# Mutating a nanobody against a DUF4258 protein

The target was a DUF4258 domain-containing protein from Candidatus Uhrbacteria, possibly one domain of it: MDVRFTRHAKNRMRWRGITKTEVQSVLSNPDAVERLSQDKKNYFKIISKRRIRVTAIQEERELVVITAVVK

The starting binder was a 122-residue nanobody (VHH): EVQLQASGGGLVQAGGSLRLSCAASGSSYGPVSMAWYRQSPGKERELVAKSKIITTTLADSVKGRFTISNDAAKNTVDLQMNSLKPEDTAVYYCNAEVAKNGIIGGGGYDVWGQGTQVTVSS

Residues are numbered sequentially along each chain, not by an antibody scheme. All structures and outcomes here were computed, and no binding was measured.

The site centred on target residues 27 to 35, which run from a helix through a loop into a strand. The binder's CDR1 lay along that strand, making backbone hydrogen bonds to target Val33 and Arg35. CDR2 met the helix and loop, CDR3 reached target Phe44 and Arg51, and framework residues 72, 73 and 75 contacted target Arg35, Gln38, Lys41 and Gln58. Each mutant was made from the current lead, initially the starting design, and compared with it.

## 1. Ile103Pro

Ile103Pro, in CDR3, was predicted to bind worse. The isoleucine had no steady contact with the target, and the mutant could not be placed with confidence. Proline restricts the backbone and may have altered this loop, but contacts offered no explanation.

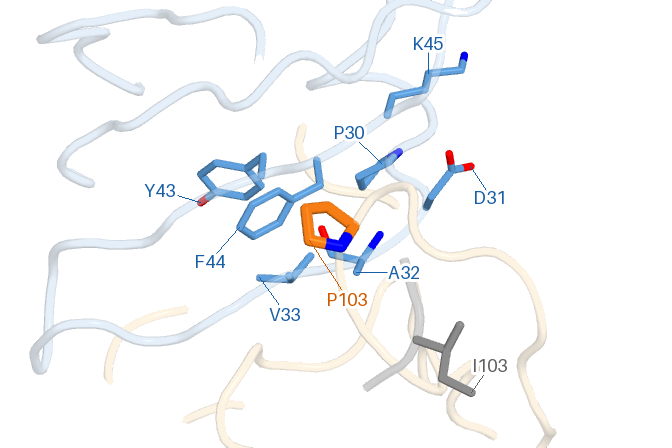
Ile103Pro, laid onto the earlier design's pose near target Ala32 and Phe44, with the old side chain gray, the new one orange and target residues blue. Here and below, any dashes link polar atoms that lie close in one sampled model; a bond that most other predictions lack is treated as absent in the text.

## 2. Ile53Val/Gly105Phe

Ile53Val in CDR2 with Gly105Phe in CDR3 was predicted to be harmless, and the lead was unchanged. Val53 kept the isoleucine's packing against target Pro30 and Tyr43 and added Leu27. Gly105 had grazed target Asp31, whereas Phe105 found no steady partner. Binder Thr55 gained a hydrogen bond to the backbone of target Ser28, but binder Ile104 lost target Phe44 and Arg51, so gains and losses may have cancelled.

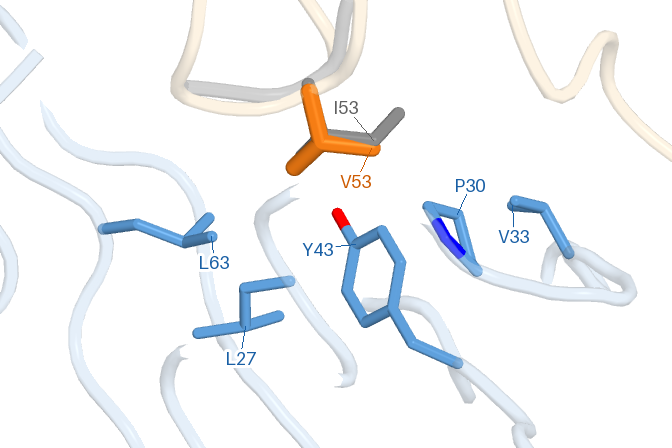
Ile53Val beside target Leu27, Pro30 and Tyr43.

## 3. Tyr29Phe/Gly30Leu/Ile104Trp

Combining Tyr29Phe/Gly30Leu in CDR1 with Ile104Trp in CDR3 left predicted binding about the same, and none was kept. Phe29 retained target Glu34 and added Ala32. Leu30 preserved the backbone bond to target Val33 while packing against Val33, Arg35 and Lys41. Trp104 gave up target Asp31, kept Phe44 and Arg51, and reached Ile52, Arg53 and Lys71. More contact did not by itself improve the prediction.

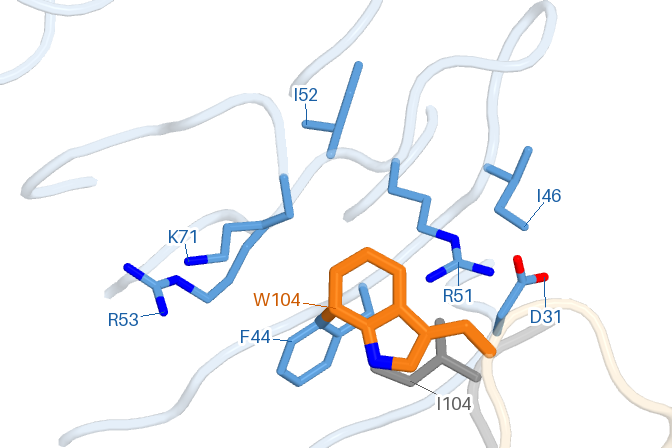
Ile104Trp among target Phe44, Arg51, Ile52, Arg53 and Lys71.

## 4. Lys52Arg

In CDR2, Lys52Arg was predicted to be harmless and was not adopted. Both side chains are long, positive hydrogen-bond donors, and both bonded to target Asn29. Arginine also packed against that residue, while binder Asn75 lost its hydrogen bond to target Arg35.

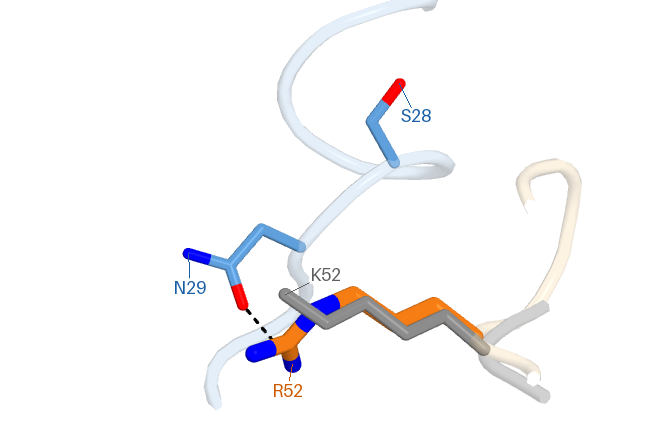
Lys52Arg beside target Ser28 and Asn29.

## 5. Gly30Leu

Gly30Leu alone made no appreciable difference to predicted binding, so the starting design remained the lead. This CDR1 position again kept its backbone bond to target Val33, and leucine added packing against Val33, Arg35 and Lys41. The carbon chains of arginine and lysine can accommodate a nonpolar neighbour, but that brought no evident gain here.

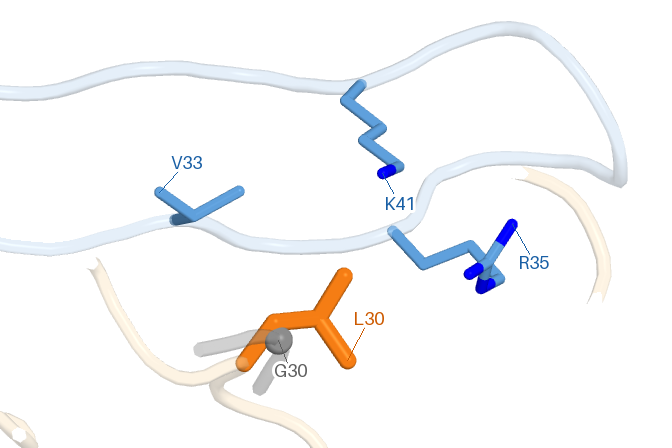
Gly30Leu against target Val33, Arg35 and Lys41.

## 6. Ala99Leu

The CDR3 mutant Ala99Leu was predicted to bind worse. Binder Ala99 had rested against target Ala32, and with leucine no reliable binding pose emerged. Two alanines can approach very closely, so there may have been too little room for a branched side chain.

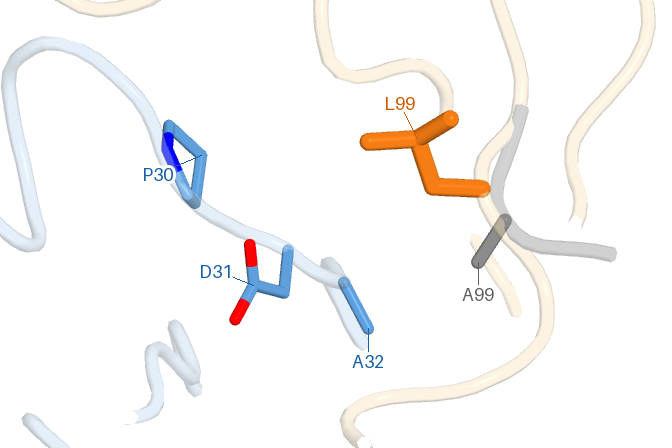
Ala99Leu near target Pro30, Asp31 and Ala32.

## 7. Gly30Leu/Ile103Pro/Ile104Trp

Gly30Leu in CDR1 with Ile103Pro/Ile104Trp in CDR3 was predicted to bind far better and became the current lead. Leu30 made the same contacts as in mutant 5. Pro103 packed against target Phe44, where isoleucine had lacked a steady partner. Trp104 exchanged target Asp31 for Ile46, Ile52 and Lys71 while keeping Phe44 and Arg51. Its broad ring suits such a mixture of hydrophobic and long basic side chains.

Ile103Pro alone had been predicted to be harmful, and the other two mutations had brought no gain in mutant 3, which also carried Tyr29Phe. Proline may have shaped the loop to seat the tryptophan, but the credit belonged to the combination.

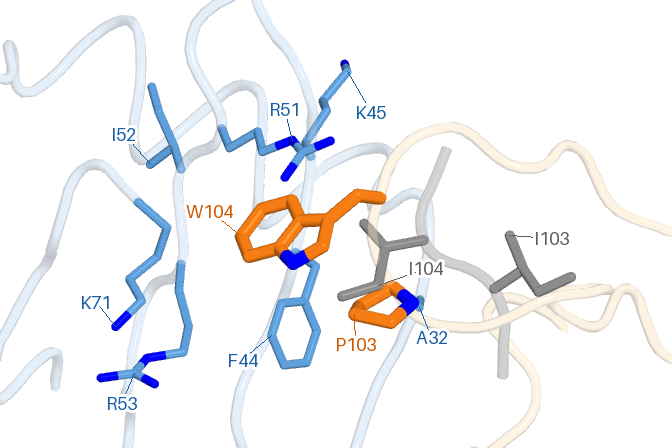
Ile103Pro and Ile104Trp near target Phe44, Arg51, Ile52 and Lys71.

## 8. Ile53Ser/Gly102Phe

Ile53Ser in CDR2 with Gly102Phe in CDR3 was predicted to be very harmful. Ser53 kept target Pro30 and bonded to the backbone of Leu27, but lost Tyr43. Phe102 packed against target Ala32, Glu34 and Phe44, where glycine had only brushed Ala32. Binder Tyr29 and Val32 lost target Glu34 and Ala32 respectively, though binder Lys52 gained packing with target Asn29, and binder Ile54 with Met1. Lost hydrophobic cover at 53, crowding of CDR1 by the new ring, or both could have been responsible.

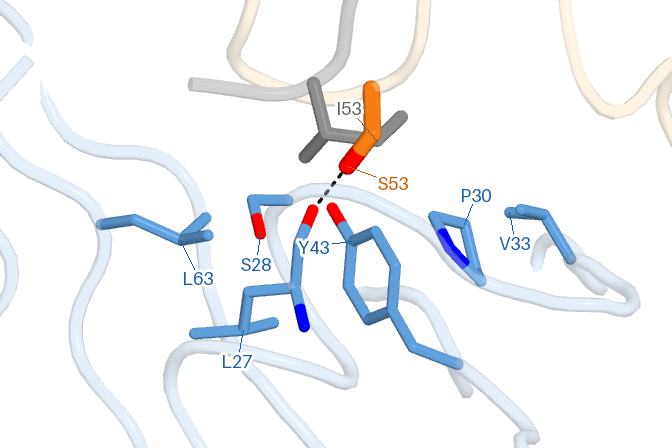
Ile53Ser beside target Leu27, Pro30 and Tyr43.

## 9. Lys52Arg

Made in the current lead, Lys52Arg was predicted to bind worse. The lysine's hydrogen bond to target Asn29 disappeared, and arginine only skimmed Ser28. The same CDR2 swap had kept that bond in mutant 4, so tolerance for arginine apparently depended on the rest of the binder.

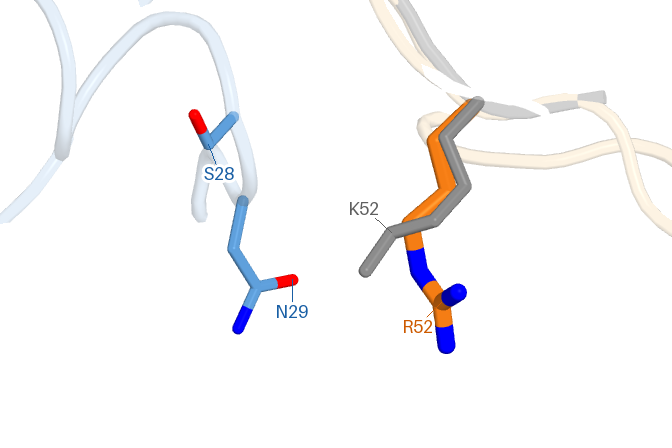
Lys52Arg near target Ser28 and Asn29.

## 10. Lys52Leu/Trp104Gln

Pairing Lys52Leu in CDR2 with Trp104Gln in CDR3 gave a mutant predicted to bind far worse. Leucine's side chain could not hydrogen-bond to target Asn29 and merely grazed Ser28. Gln104 traded the tryptophan's broad packing for faint contact with target Ile46 and Arg51. A new backbone hydrogen bond from binder Pro103 to target Arg51 evidently did not compensate, though the two mutations' costs could not be separated.

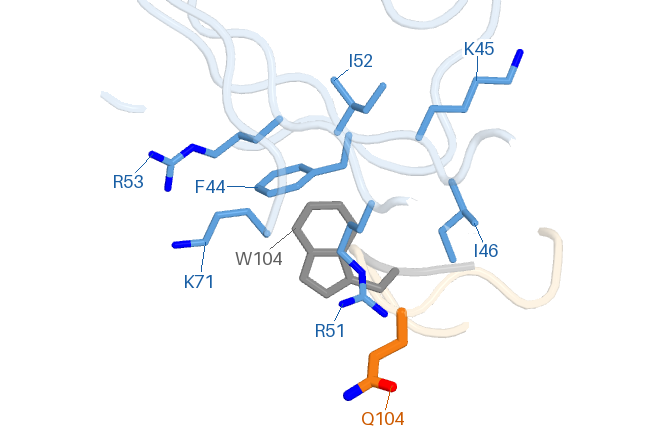
Trp104Gln near target Phe44, Ile46, Arg51 and Lys71.

## 11. Ser28Lys/Tyr29Asn

The CDR1 pair Ser28Lys/Tyr29Asn was predicted to be helpful and was carried into the lead. In the preceding lead, Ser28 had only lightly touched target residues 33 to 35, whereas Lys28 made a backbone-to-backbone hydrogen bond with Arg35. Asn29 gave up the tyrosine's packing on target Ala32 and Glu34, just brushing Val33. Binder Ile54 gained target Met1 and binder Asn75 bonded to target Lys41, while binder Ala72 lost a backbone bond to target Arg35.

Because the bond at 28 used the main chain, the benefit may have come from how CDR1 lay along the strand rather than from lysine's charge.

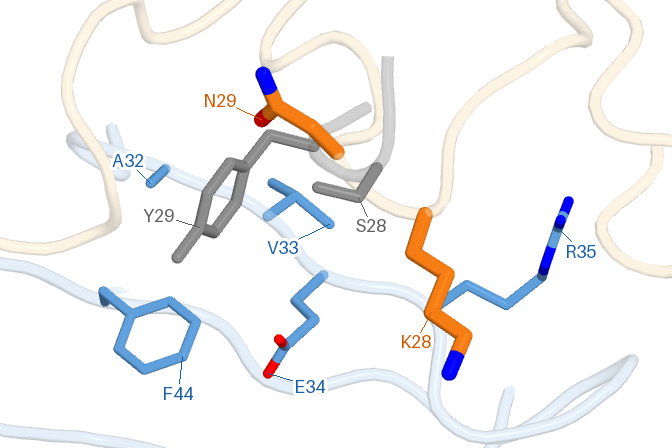
Ser28Lys and Tyr29Asn along target Ala32, Val33, Glu34 and Arg35.

## 12. Lys28Ile/Leu30Gly/Pro103Val

Lys28Ile/Leu30Gly in CDR1 with Pro103Val in CDR3 was predicted to bind much worse. Ile28 lost the backbone bond to target Arg35. Gly30 kept its bond to target Val33 but shed all of the leucine's packing. Val103 still met target Phe44 and added Ala32, though without proline's backbone restraint. Any of the three could have contributed.

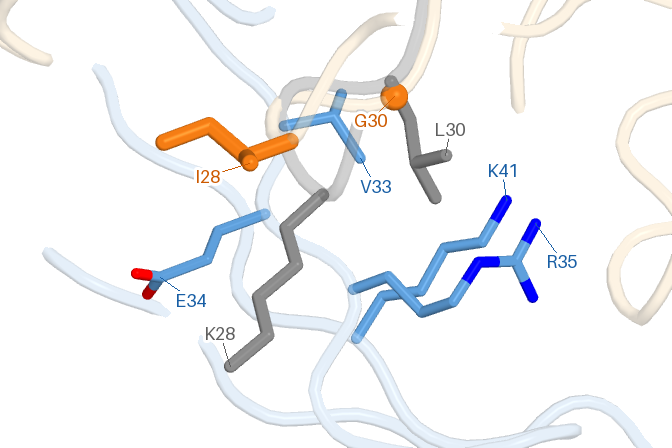
Lys28Ile and Leu30Gly beside target Val33, Arg35 and Lys41.

## 13. Leu30Ala/Lys52Gly

Leu30Ala in CDR1 with Lys52Gly in CDR2 was predicted to be harmful. Ala30 retained the backbone bond and packing with target Val33 but fell short of Arg35 and Lys41. Gly52 had no side chain to reach target Asn29, and binder Ile54 lost target Met1. Both mutations removed contacts, so neither could be singled out.

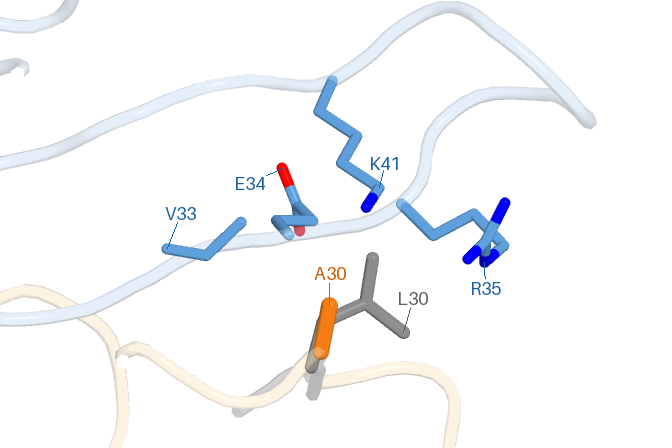
Leu30Ala beside target Val33, Arg35 and Lys41.

## 14. Ala99Pro

With Ala99Pro in CDR3, the binder was predicted to bind far worse. Proline still packed against target Ala32, but binder Lys28 lost its backbone bond to target Arg35 and binder Ile54 lost target Met1. Binder Ala72 regained its bond to target Arg35. These scattered changes suggested that proline's ring had shifted the binder's seating. Like leucine, it may have been a poor fit for this close approach.

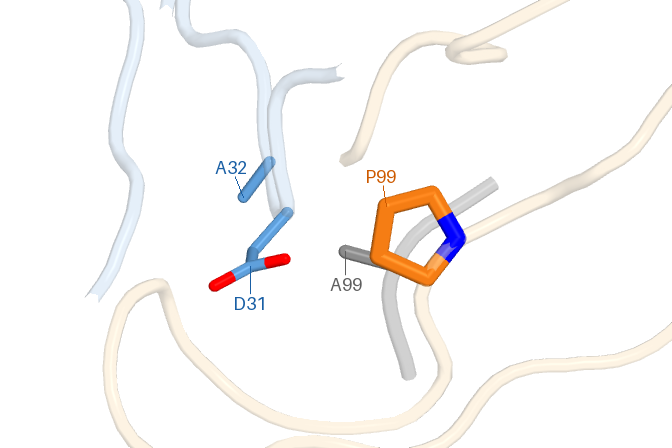
Ala99Pro beside target Asp31 and Ala32.

## 15. Pro31His/Ala99Leu/Pro103Gln

Pro31His in CDR1 with Ala99Leu/Pro103Gln in CDR3 was predicted to be very harmful. In the lead, Pro31 had grazed target Val33, while Ala99 and Pro103 had packed against target Ala32 and Phe44. The mutant's placement was too uncertain to assign new contacts. Ala99Leu was a suspect after mutant 6, but removing two prolines could also have loosened the loops.

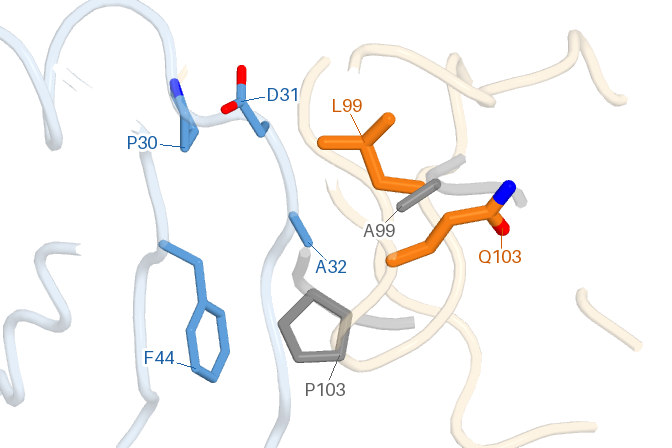
Ala99Leu and Pro103Gln, laid onto the earlier design's pose near target Ala32 and Phe44.

## 16. Gly108Arg

Gly108Arg, in CDR3, was predicted to bind better and became the lead. Glycine had made no steady contact, whereas arginine hydrogen-bonded to target Asn29 and the backbone of Pro30. Its length and multiple donors suit this loop, and as the only mutation it could be credited with the gain.

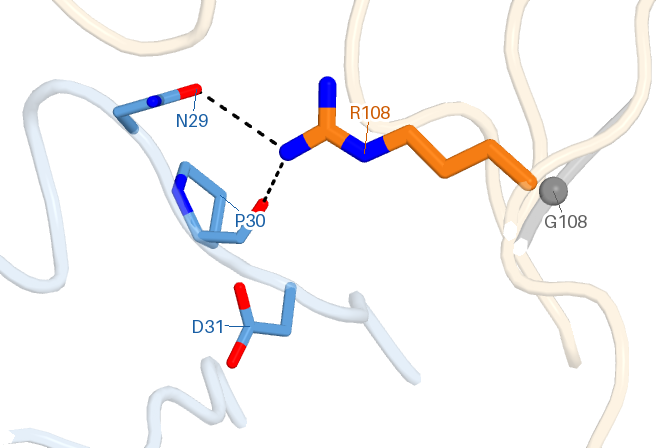
Gly108Arg near target Asn29, Pro30 and Asp31.

## What the predictions favor for this target

The best design was mutant 16, carrying Ser28Lys/Tyr29Asn/Gly30Leu/Ile103Pro/Ile104Trp/Gly108Arg. Its interface was modelled with confidence, and it was predicted to bind far better than the start.

Its sequence was: EVQLQASGGGLVQAGGSLRLSCAASGSKNLPVSMAWYRQSPGKERELVAKSKIITTTLADSVKGRFTISNDAAKNTVDLQMNSLKPEDTAVYYCNAEVAKNGPWGGGRYDVWGQGTQVTVSS

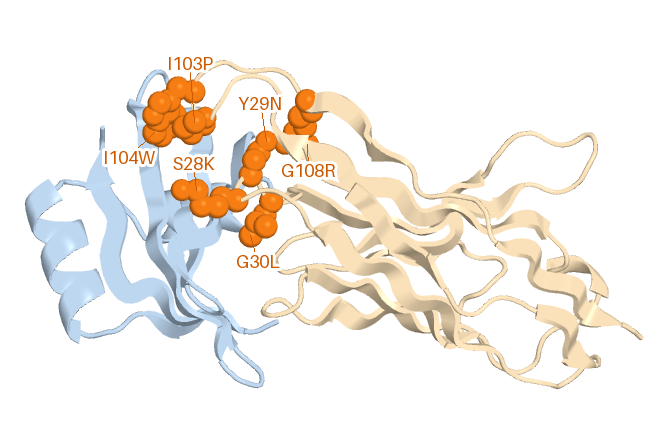
The final complex, with the target pale blue, the binder pale orange and side chains that differ from the start as orange spheres.

The predictions favor a CDR1 whose backbone pairs with target Val33 and Arg35, with Lys28 and Asn29 taken together and leucine at 30 covering the strand. In CDR3 they favor a small alanine at 99 against target Ala32, and Pro103 with Trp104 over the patch around target Phe44 and Arg51. The gain from Leu30, Pro103 and Trp104 appeared only when they came as a set.

Hydrophobic binder residues Val32, Ile53 and Ile54 cover the region around target Leu27, Pro30 and Tyr43, while the framework supports the interface at target Gln38, Lys41 and Gln58. Near target Asn29, the predictions favor a long hydrogen-bond donor, arginine at 108. Lysine remains the safest choice at 52, although its bond to target Asn29 was not among the final design's main contacts.

The clearest things to avoid are leucine or proline at 99, and proline at 103 on its own. Shrinking 30 or 104, or pairing a polar 53 with a bulky 102, also looks unfavorable, though that evidence came only from combined mutations.